The target is an H-type lectin domain-containing protein from a Pseudomonadota bacterium, possibly a single domain of it: MTRVRASATTTALAASLVVKADRGTLYGLTGYNNRSSSQFIQIHDASSLPADAAVPTIVFQVPATSPFSLDYNEGREFQVGIVVSNSSTAATKTIGSADCWFDVQYI

The starting binder is a 114-residue nanobody (VHH): QVQLVESGGGLVQVGGSLRLSCVVSGSIASYITMGWYRQAPGKRREMVADINPFGKAYYAGSVKGRFTISRDNAKKTSYLQMNNVKPEDTGVYYCRLISVSSYWGQGTQVTVSS

Backbone model:
Amino acid sequence: MTRVRASATTTALAASLVVKADRGTLYGLTGYNNRSSSQFIQIHDASSLPADAAVPTIVFQVPATSPFSLDYNEGREFQVGIVVSNSSTAATKTIGSADCWFDVQYI
Amino acid sequence: QVQLVESGGGLVQVGGSLRLSCVVSGSIASYITMGWYRQAPGKRREMVADINPFGKAYYAGSVKGRFTISRDNAKKTSYLQMNNVKPEDTGVYYCRLISVSSYWGQGTQVTVSS
């Protein structure tokens, strides 16, 4: 069976995006941090947006008013689901304002 | 300038163990995920393991329970401990920094012999 990549894209500024509510594979994330300060972008292995204090699978810092991208061309598996969020803290989720764009390629 | 140098590859018998190291030189961002990938001849490069800056690790299903990724942030070094190796683990192993700018090492050969 041929695997077909899908895209999940925000249609408005957001704090999070439920990319897939079931196990899947991440291939790419692009977006924009519209906040006037730096913040963290987190990717969670979860079927819905987890509560604050959740430990993310992947975290990286993005500068103020800047685009960002993260490439997993070889595929990165998620066992429960794929959810992207912003966060004011790196080690755990502390959800921020609706100030990001997310565009995610996955299966 | 950022450079990644893998070491520790070589010949290992089926069921044996091998430890790979990846030393990062140069100035890198805080909060960076480090990963290990491998490529066998004629196959696509595949993810083996990654580890976030706080020590949370993920493993591909084919290596889970046999391989352990770790990192020493002070030494800017990632380790891949390979135990109970199998013939299908043969390939070139690459380390990588997963960030907005993708950085890759040159690779180190691992060959599993029966």

The site lies mostly on strands. It combines nonpolar surface (target Phe40, Val59, Leo70, Tyr72, Ala90 and Ala91), charged side chains (target Glu74, Arg76 and Glu77) and accessible backbone (target Val55, Pro56 and Asp71). Residues not marked as the target's belong to the binder, and numbering is sequential rather than by an antibody scheme. All structures and outcomes are computed predictions, not laboratory measurements. Each variant is compared with its parent, the best design so far.

F54L replaces Phe54 in CDR2, which rests against target Val59, Ala90 and Ala91. Once the change is made, the predicted interaction is undermined. Leu54 reaches target Val55 and keeps Ala91 but loses the other two, suggesting that it covers this nonpolar patch less well than a flat ring.

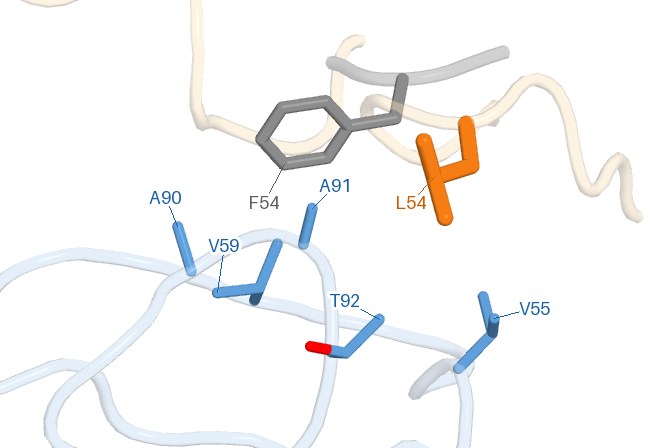
F54L is shown near target Val55, Val59, Ala90 and Ala91, with the old side chain gray, the new one orange and target residues blue. Dashes in these pictures mark polar contacts in a single prediction; some don't hold up in repeat predictions, and the text doesn't count them.

Y31L/K56R/V100A alters Tyr31 in CDR1, which touches target Phe40 and Ala90; Lys56 in CDR2, hydrogen-bonded to the target Val55 backbone; and Val100 in CDR3, against target Phe68. The combination hurts predicted binding. Leu31 keeps only target Phe40, Arg56 trades the hydrogen bond for packing, and Ala100 grazes target Ser69. Any of these losses could contribute.

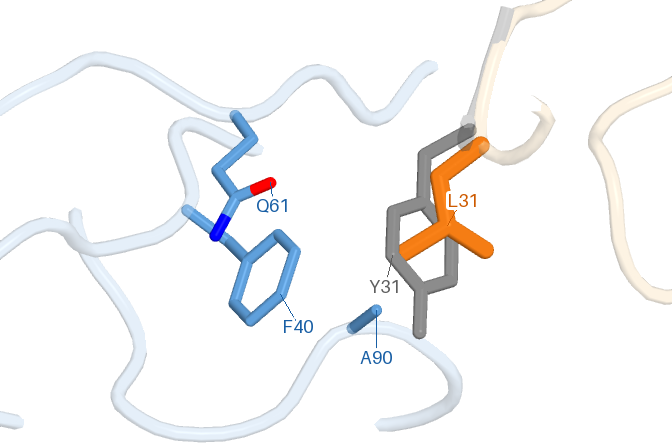
Y31L is shown with target Phe40, Gln61 and Ala90.

Y31G removes the ring that meets target Phe40 and Ala90. So edited, the binder is expected to bind less strongly. Gly31 only brushes target Val59, and the lost aromatic packing is the likely cost.

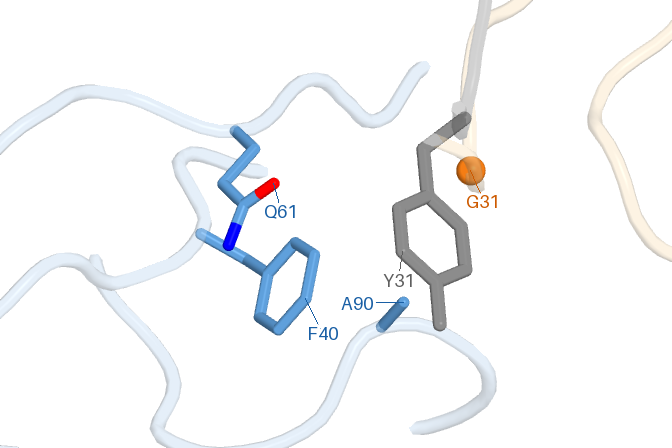
Y31G is shown with target Phe40, Gln61 and Ala90.

A29L enlarges a CDR1 residue that has no steady target contact. Following the change, the modelled complex is about equally stable, and the parent stays. Leu29 also makes no lasting contact, which probably explains the tolerance.

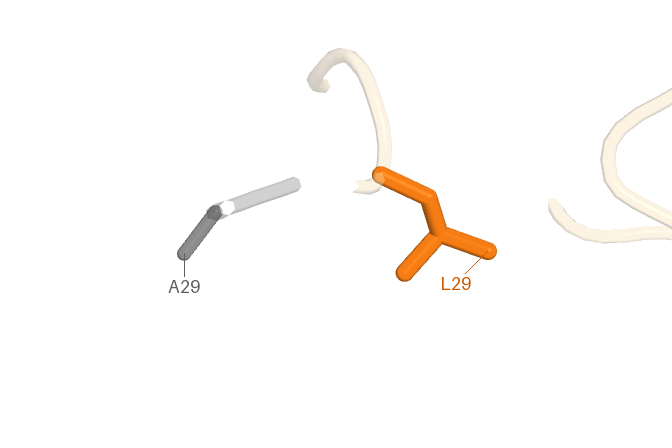
A29L is shown with the old binder laid onto the new pose and no target residue near enough to draw.

A29L/K56R/I98T changes the noncontacting Ala29, Lys56 at the target Val55 backbone, and Ile98 in CDR3, which lies against target Leu70 and Tyr72. The predicted outcome is a large improvement, and this variant becomes the parent. Leu29 remains free, Arg56 keeps the backbone bond, and Thr98 retains target Leu70. Tyr31 gains target Gln61, while Val100 leaves target Phe68. Since A29L alone is neutral, the gain probably involves one or both of the other changes, but the contacts do not explain its size.

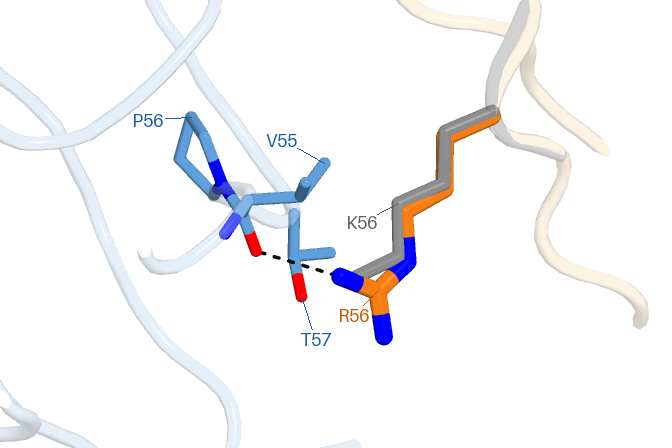
K56R is shown with target Val55, Pro56 and Thr57.

N52I/P53L/V100A replaces Asn52, which hydrogen-bonds from CDR2 to the target Pro56 backbone; Pro53, against target Val59; and Val100, now only skimming the target. The predicted grip is greatly loosened. The binder cannot be placed reliably, so its new contacts are unknown. One possible cause is that an isoleucine side chain cannot hydrogen-bond.

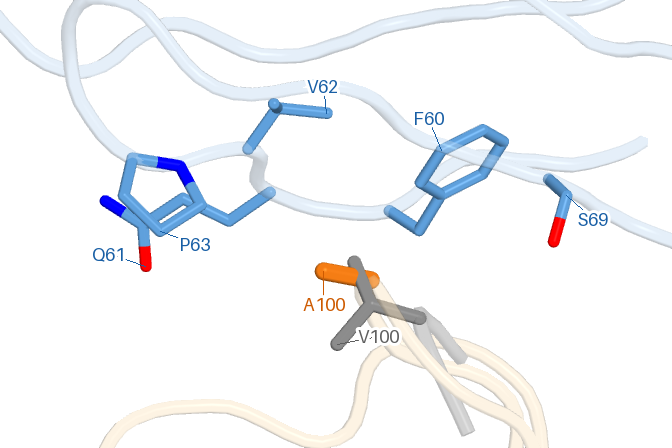
V100A is shown with target Phe60, Gln61 and Ser69.

P53L/T98I/V100A changes Pro53 at target Val59, Thr98 at target Leu70 and the lightly engaged Val100. Once these changes are made, the modelled interaction is severely undermined. Leu53 has no steady contact, Ile98 keeps target Leu70, and Ala100 meets target Val62 and Phe68. Framework Arg45 loses its salt bridge to target Glu74 while other contacts form, suggesting a less favorable seating of the binder.

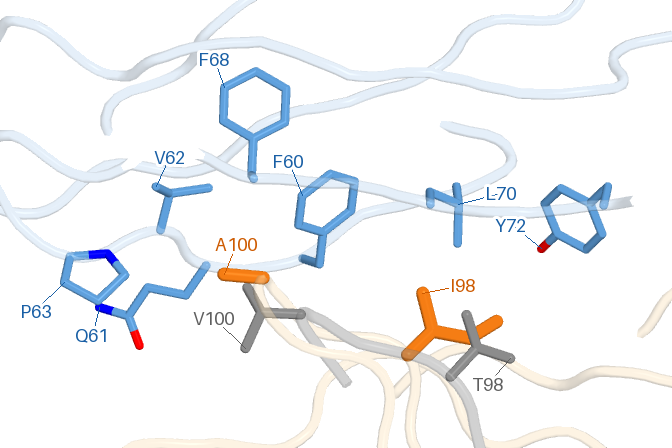
V100A and T98I are shown with target Val62, Phe68, Leu70 and Tyr72.

P53D puts a carboxylate in place of the proline touching target Val59. The change helps predicted binding and is carried forward. Asp53 makes no steady contact, while Thr98 gains target Tyr72. Removing proline may let CDR2 settle differently, and aspartate may suit an exposed position better than leucine, though leucine appears only alongside other changes.

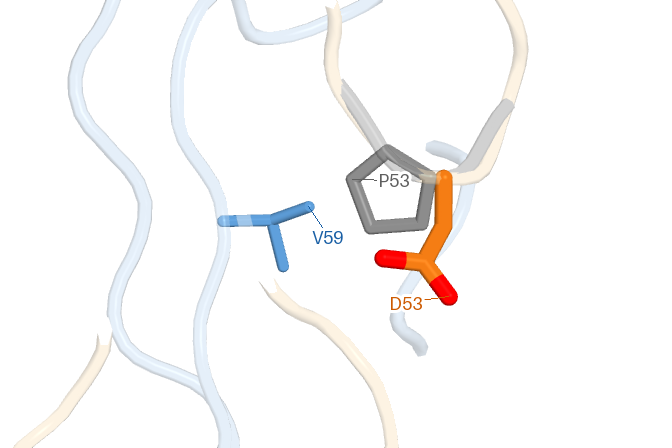
P53D is shown with target Val59.

F54T/T98I/V100A alters Phe54 on target Val59, Ala90 and Ala91; Thr98 on target Leu70 and Tyr72; and Val100, now on target Phe60. With these changes, the binder is expected to bind far less strongly. Thr54 keeps only target Ala91, Ile98 retains both partners, and Ala100 makes glancing contacts. Lost ring packing would agree with F54L, but is not isolated here.

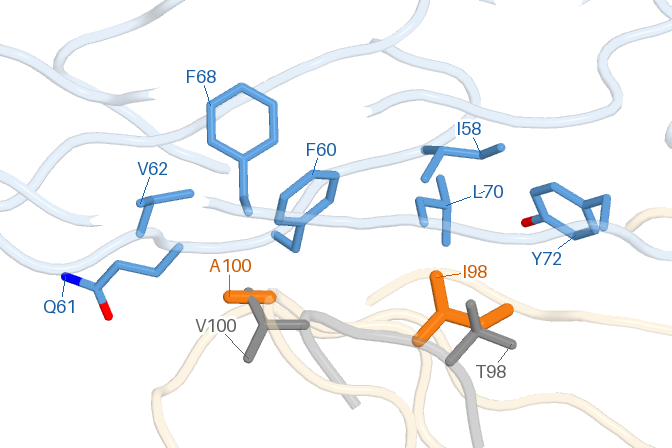
T98I and V100A are shown with target Phe60, Phe68, Leu70 and Tyr72.

R56H replaces the arginine that bonds to the target Val55 backbone and leans on target Thr57. Following the change, the predicted complex is about as stable, and Arg56 is retained. His56 lies against both residues and hydrogen-bonds to target Thr57, so one polar contact appears to compensate for another.

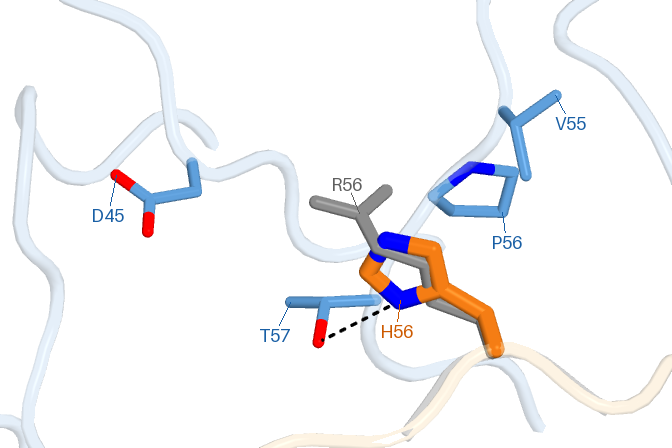
R56H is shown with target Asp45, Val55, Pro56 and Thr57.

Y31I/I32L/S101T changes Tyr31, which spans target Phe40, Gln61 and Ala90, and the noncontacting Ile32 in CDR1 and Ser101 in CDR3. The outcome for predicted binding is a steep decline. Ile31 meets target Phe40, Val59 and Phe60, while Leu32 and Thr101 scarcely reach the surface. A branched aliphatic side chain may be a poor substitute for the ring, although the other changes could contribute.

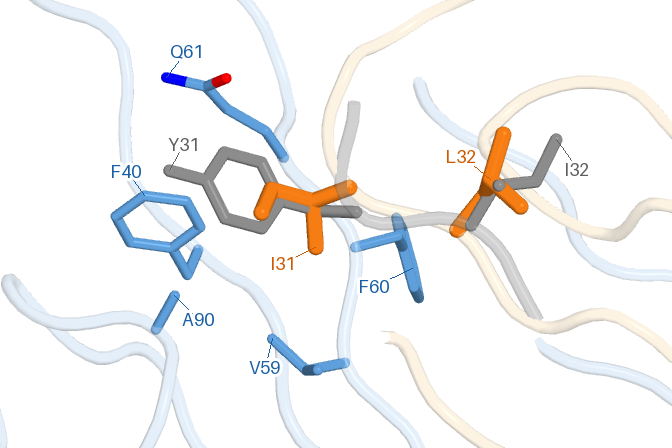
Y31I and I32L are shown with target Phe40, Val59, Phe60, Gln61 and Ala90.

Y31G/R96L/T98A removes the same ring, replaces Arg96, which hydrogen-bonds from CDR3 to the target Asp71 backbone, and shortens Thr98 at target Leu70 and Tyr72. The modelled grip is thereby much loosened. Gly31 forms a backbone hydrogen bond with target Phe60, Leu96 rests on target Tyr72, and Ala98 makes only faint contact. These contacts apparently cannot offset the losses, which include the salt bridge from Arg45 to target Glu74.

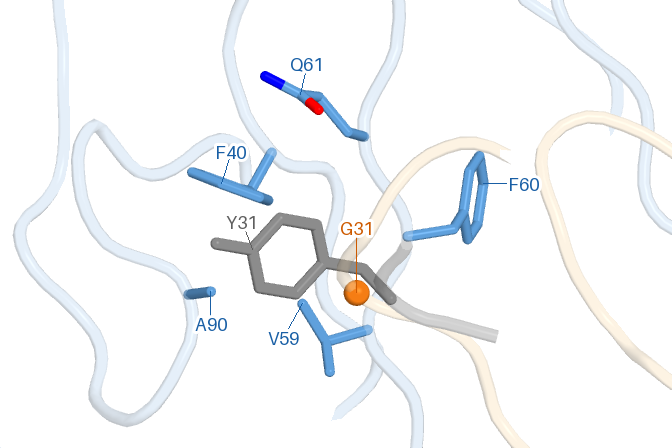
Y31G is shown with target Phe40, Phe60, Gln61 and Ala90.

D50T/N52Y/F54S alters CDR2 at Asp50, salt-bridged to target Arg76; Asn52, bonded to the target Pro56 backbone; and Phe54, on the patch around target Ala91. Once the changes are made, the predicted interaction is badly undermined. No reliable binding arrangement emerges, plausibly because charge pairing, hydrogen bonding and nonpolar packing are disturbed together.

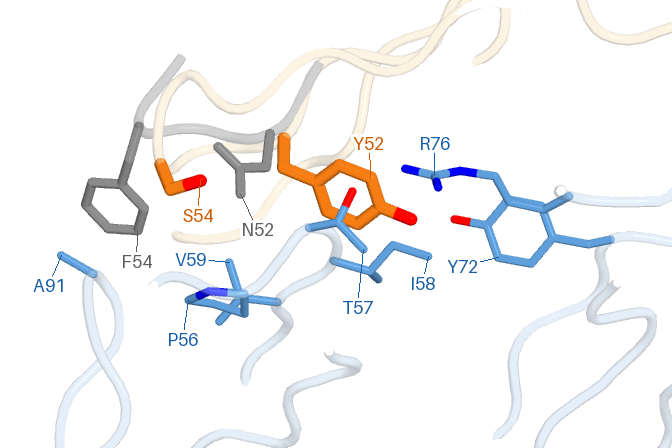
N52Y and F54S are laid onto the parent's pose beside target Pro56, Val59, Arg76 and Ala91.

R96N shortens and neutralizes the side chain that reaches the target Asp71 backbone. The change greatly hurts predicted binding. Asn96 has no steady contact, Arg45 loses its salt bridge, and Arg56 and Tyr58 lose packing against target Thr57 and Glu77, respectively. The reach of arginine, and perhaps its charge beside acidic target residues, seems to steady the wider interface.

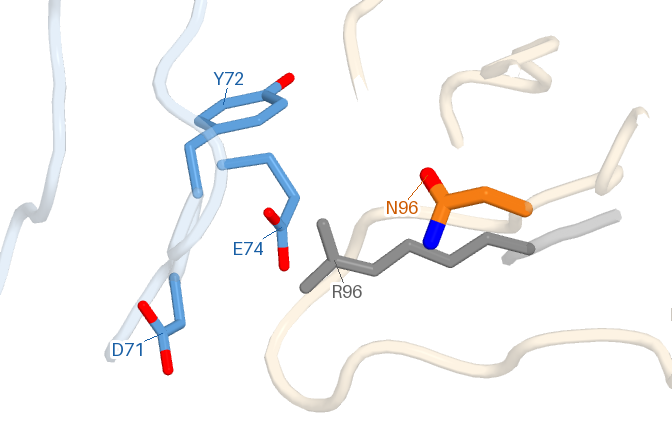
R96N is shown with target Asp71, Tyr72 and Glu74.

Y31K/Y58R/R96H replaces Tyr31 on the patch around target Phe40, Arg96 at the target Asp71 backbone, and Tyr58 in CDR2, which lies against target Arg76 and hydrogen-bonds to target Glu77. So edited, the binder is expected to bind much less strongly. Its placement is too uncertain to assign contacts. The loss of both rings, the shorter reach of His96 and a new positive charge near target Arg76 are all possible causes.

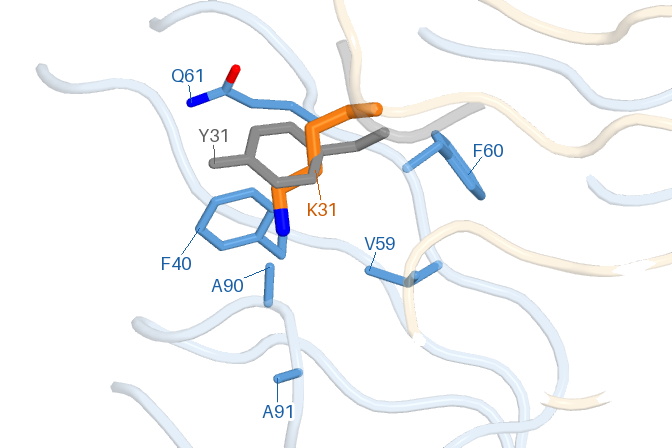
Y31K is laid onto the parent's pose beside target Phe40, Gln61 and Ala90.

Y31H puts a smaller ring where tyrosine covers target Phe40, Gln61 and Ala90. Following the change, the modelled complex is less stable. His31 keeps target Phe40 and Ala90 but loses Gln61, suggesting that ring size matters as well as aromatic character.

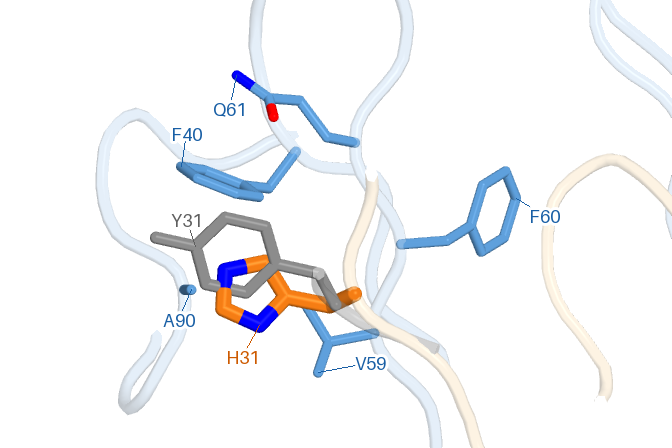
Y31H is shown with target Phe40, Gln61 and Ala90.

F54Q/R96K/V100N changes Phe54 on target Val59, Ala90 and Ala91; Arg96 at the target Asp71 backbone; and Val100 on target Phe60. The predicted outcome is a large decline. Lys96 preserves the backbone bond, but Gln54 keeps only target Ala91 and Asn100 merely skims the surface. Polar amides probably suit these nonpolar contacts poorly, though a cost from lysine cannot be excluded.

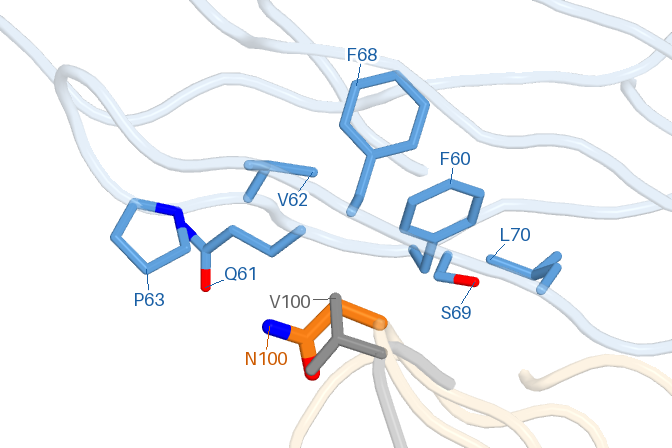
V100N is shown with target Phe60, Gln61, Phe68 and Leu70.

N52D/F54Y/R56K makes conservative replacements at Asn52 and Arg56, which bond to the backbone of target Pro56 and Val55, respectively, and at Phe54 beside target Ala90 and Ala91. The predicted grip is sharply loosened, and no dependable placement results. Charged aspartate cannot donate a hydrogen bond as asparagine can, and the added hydroxyl may crowd the nonpolar patch, but neither effect is isolated.

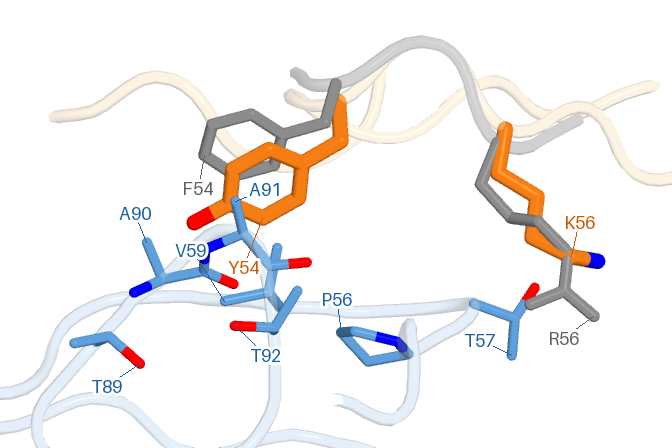
F54Y and R56K are laid onto the parent's pose beside target Thr57, Val59, Ala90 and Ala91.

D50G removes the carboxylate paired with target Arg76. Once it is gone, the predicted interaction is severely undermined, and the binder can no longer be positioned with confidence. The salt bridge is probably an anchor, although glycine may also make the base of CDR2 too flexible.

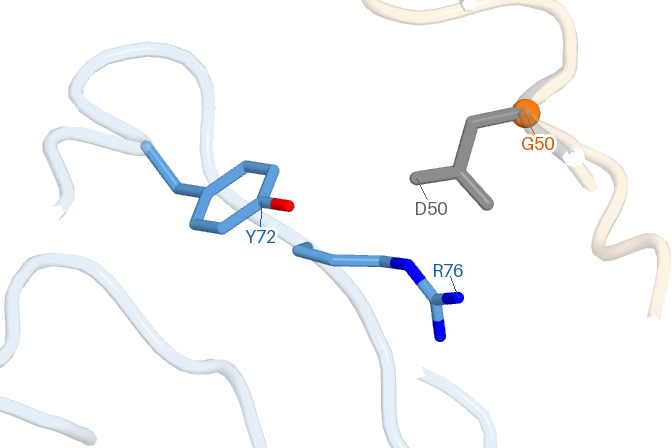
D50G is laid onto the parent's pose beside target Tyr72 and Arg76.

The best design carries A29L/P53D/K56R/I98T, has a confidently modelled interface and is predicted to bind far better than the start. Its sequence is: QVQLVESGGGLVQVGGSLRLSCVVSGSILSYITMGWYRQAPGKRREMVADINDFGRAYYAGSVKGRFTISRDNAKKTSYLQMNNVKPEDTGVYYCRLTSVSSYWGQGTQVTVSS

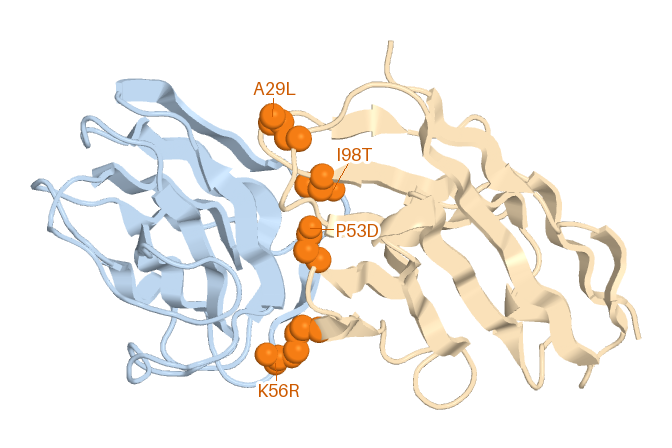
The final complex is shown with the target pale blue, the binder pale orange and the side chains that differ from the start as orange spheres.

Against this target, the predictions favor aromatic packing combined with well-placed polar anchors. Tyr31 covers target Phe40, Gln61 and Ala90, and Phe54 covers target Val59, Ala90 and Ala91. Acidic Asp50 pairs with target Arg76, and the long, basic Arg96 reaches the target Asp71 backbone. Single changes support all four positions, most strongly 50 and 96. The amide of Asn52 and the phenol of Tyr58 also appear worth keeping, on the weaker evidence of combined changes. Framework Tyr37, Arg45 and Trp104 meet target Glu74, and Met47 meets target Arg76, but these are untested.

Position 29 accepts alanine or leucine, and position 56 accepts arginine or histidine, each able to hydrogen-bond to the target. Aspartate is favored over proline at 53 despite making no steady contact. Thr98 and Val100 belong to the best design, although their separate contributions are unresolved. The predictions disfavor shrinking or removing the rings at 31 and 54, deleting the acid at 50, and placing a short, neutral side chain at 96.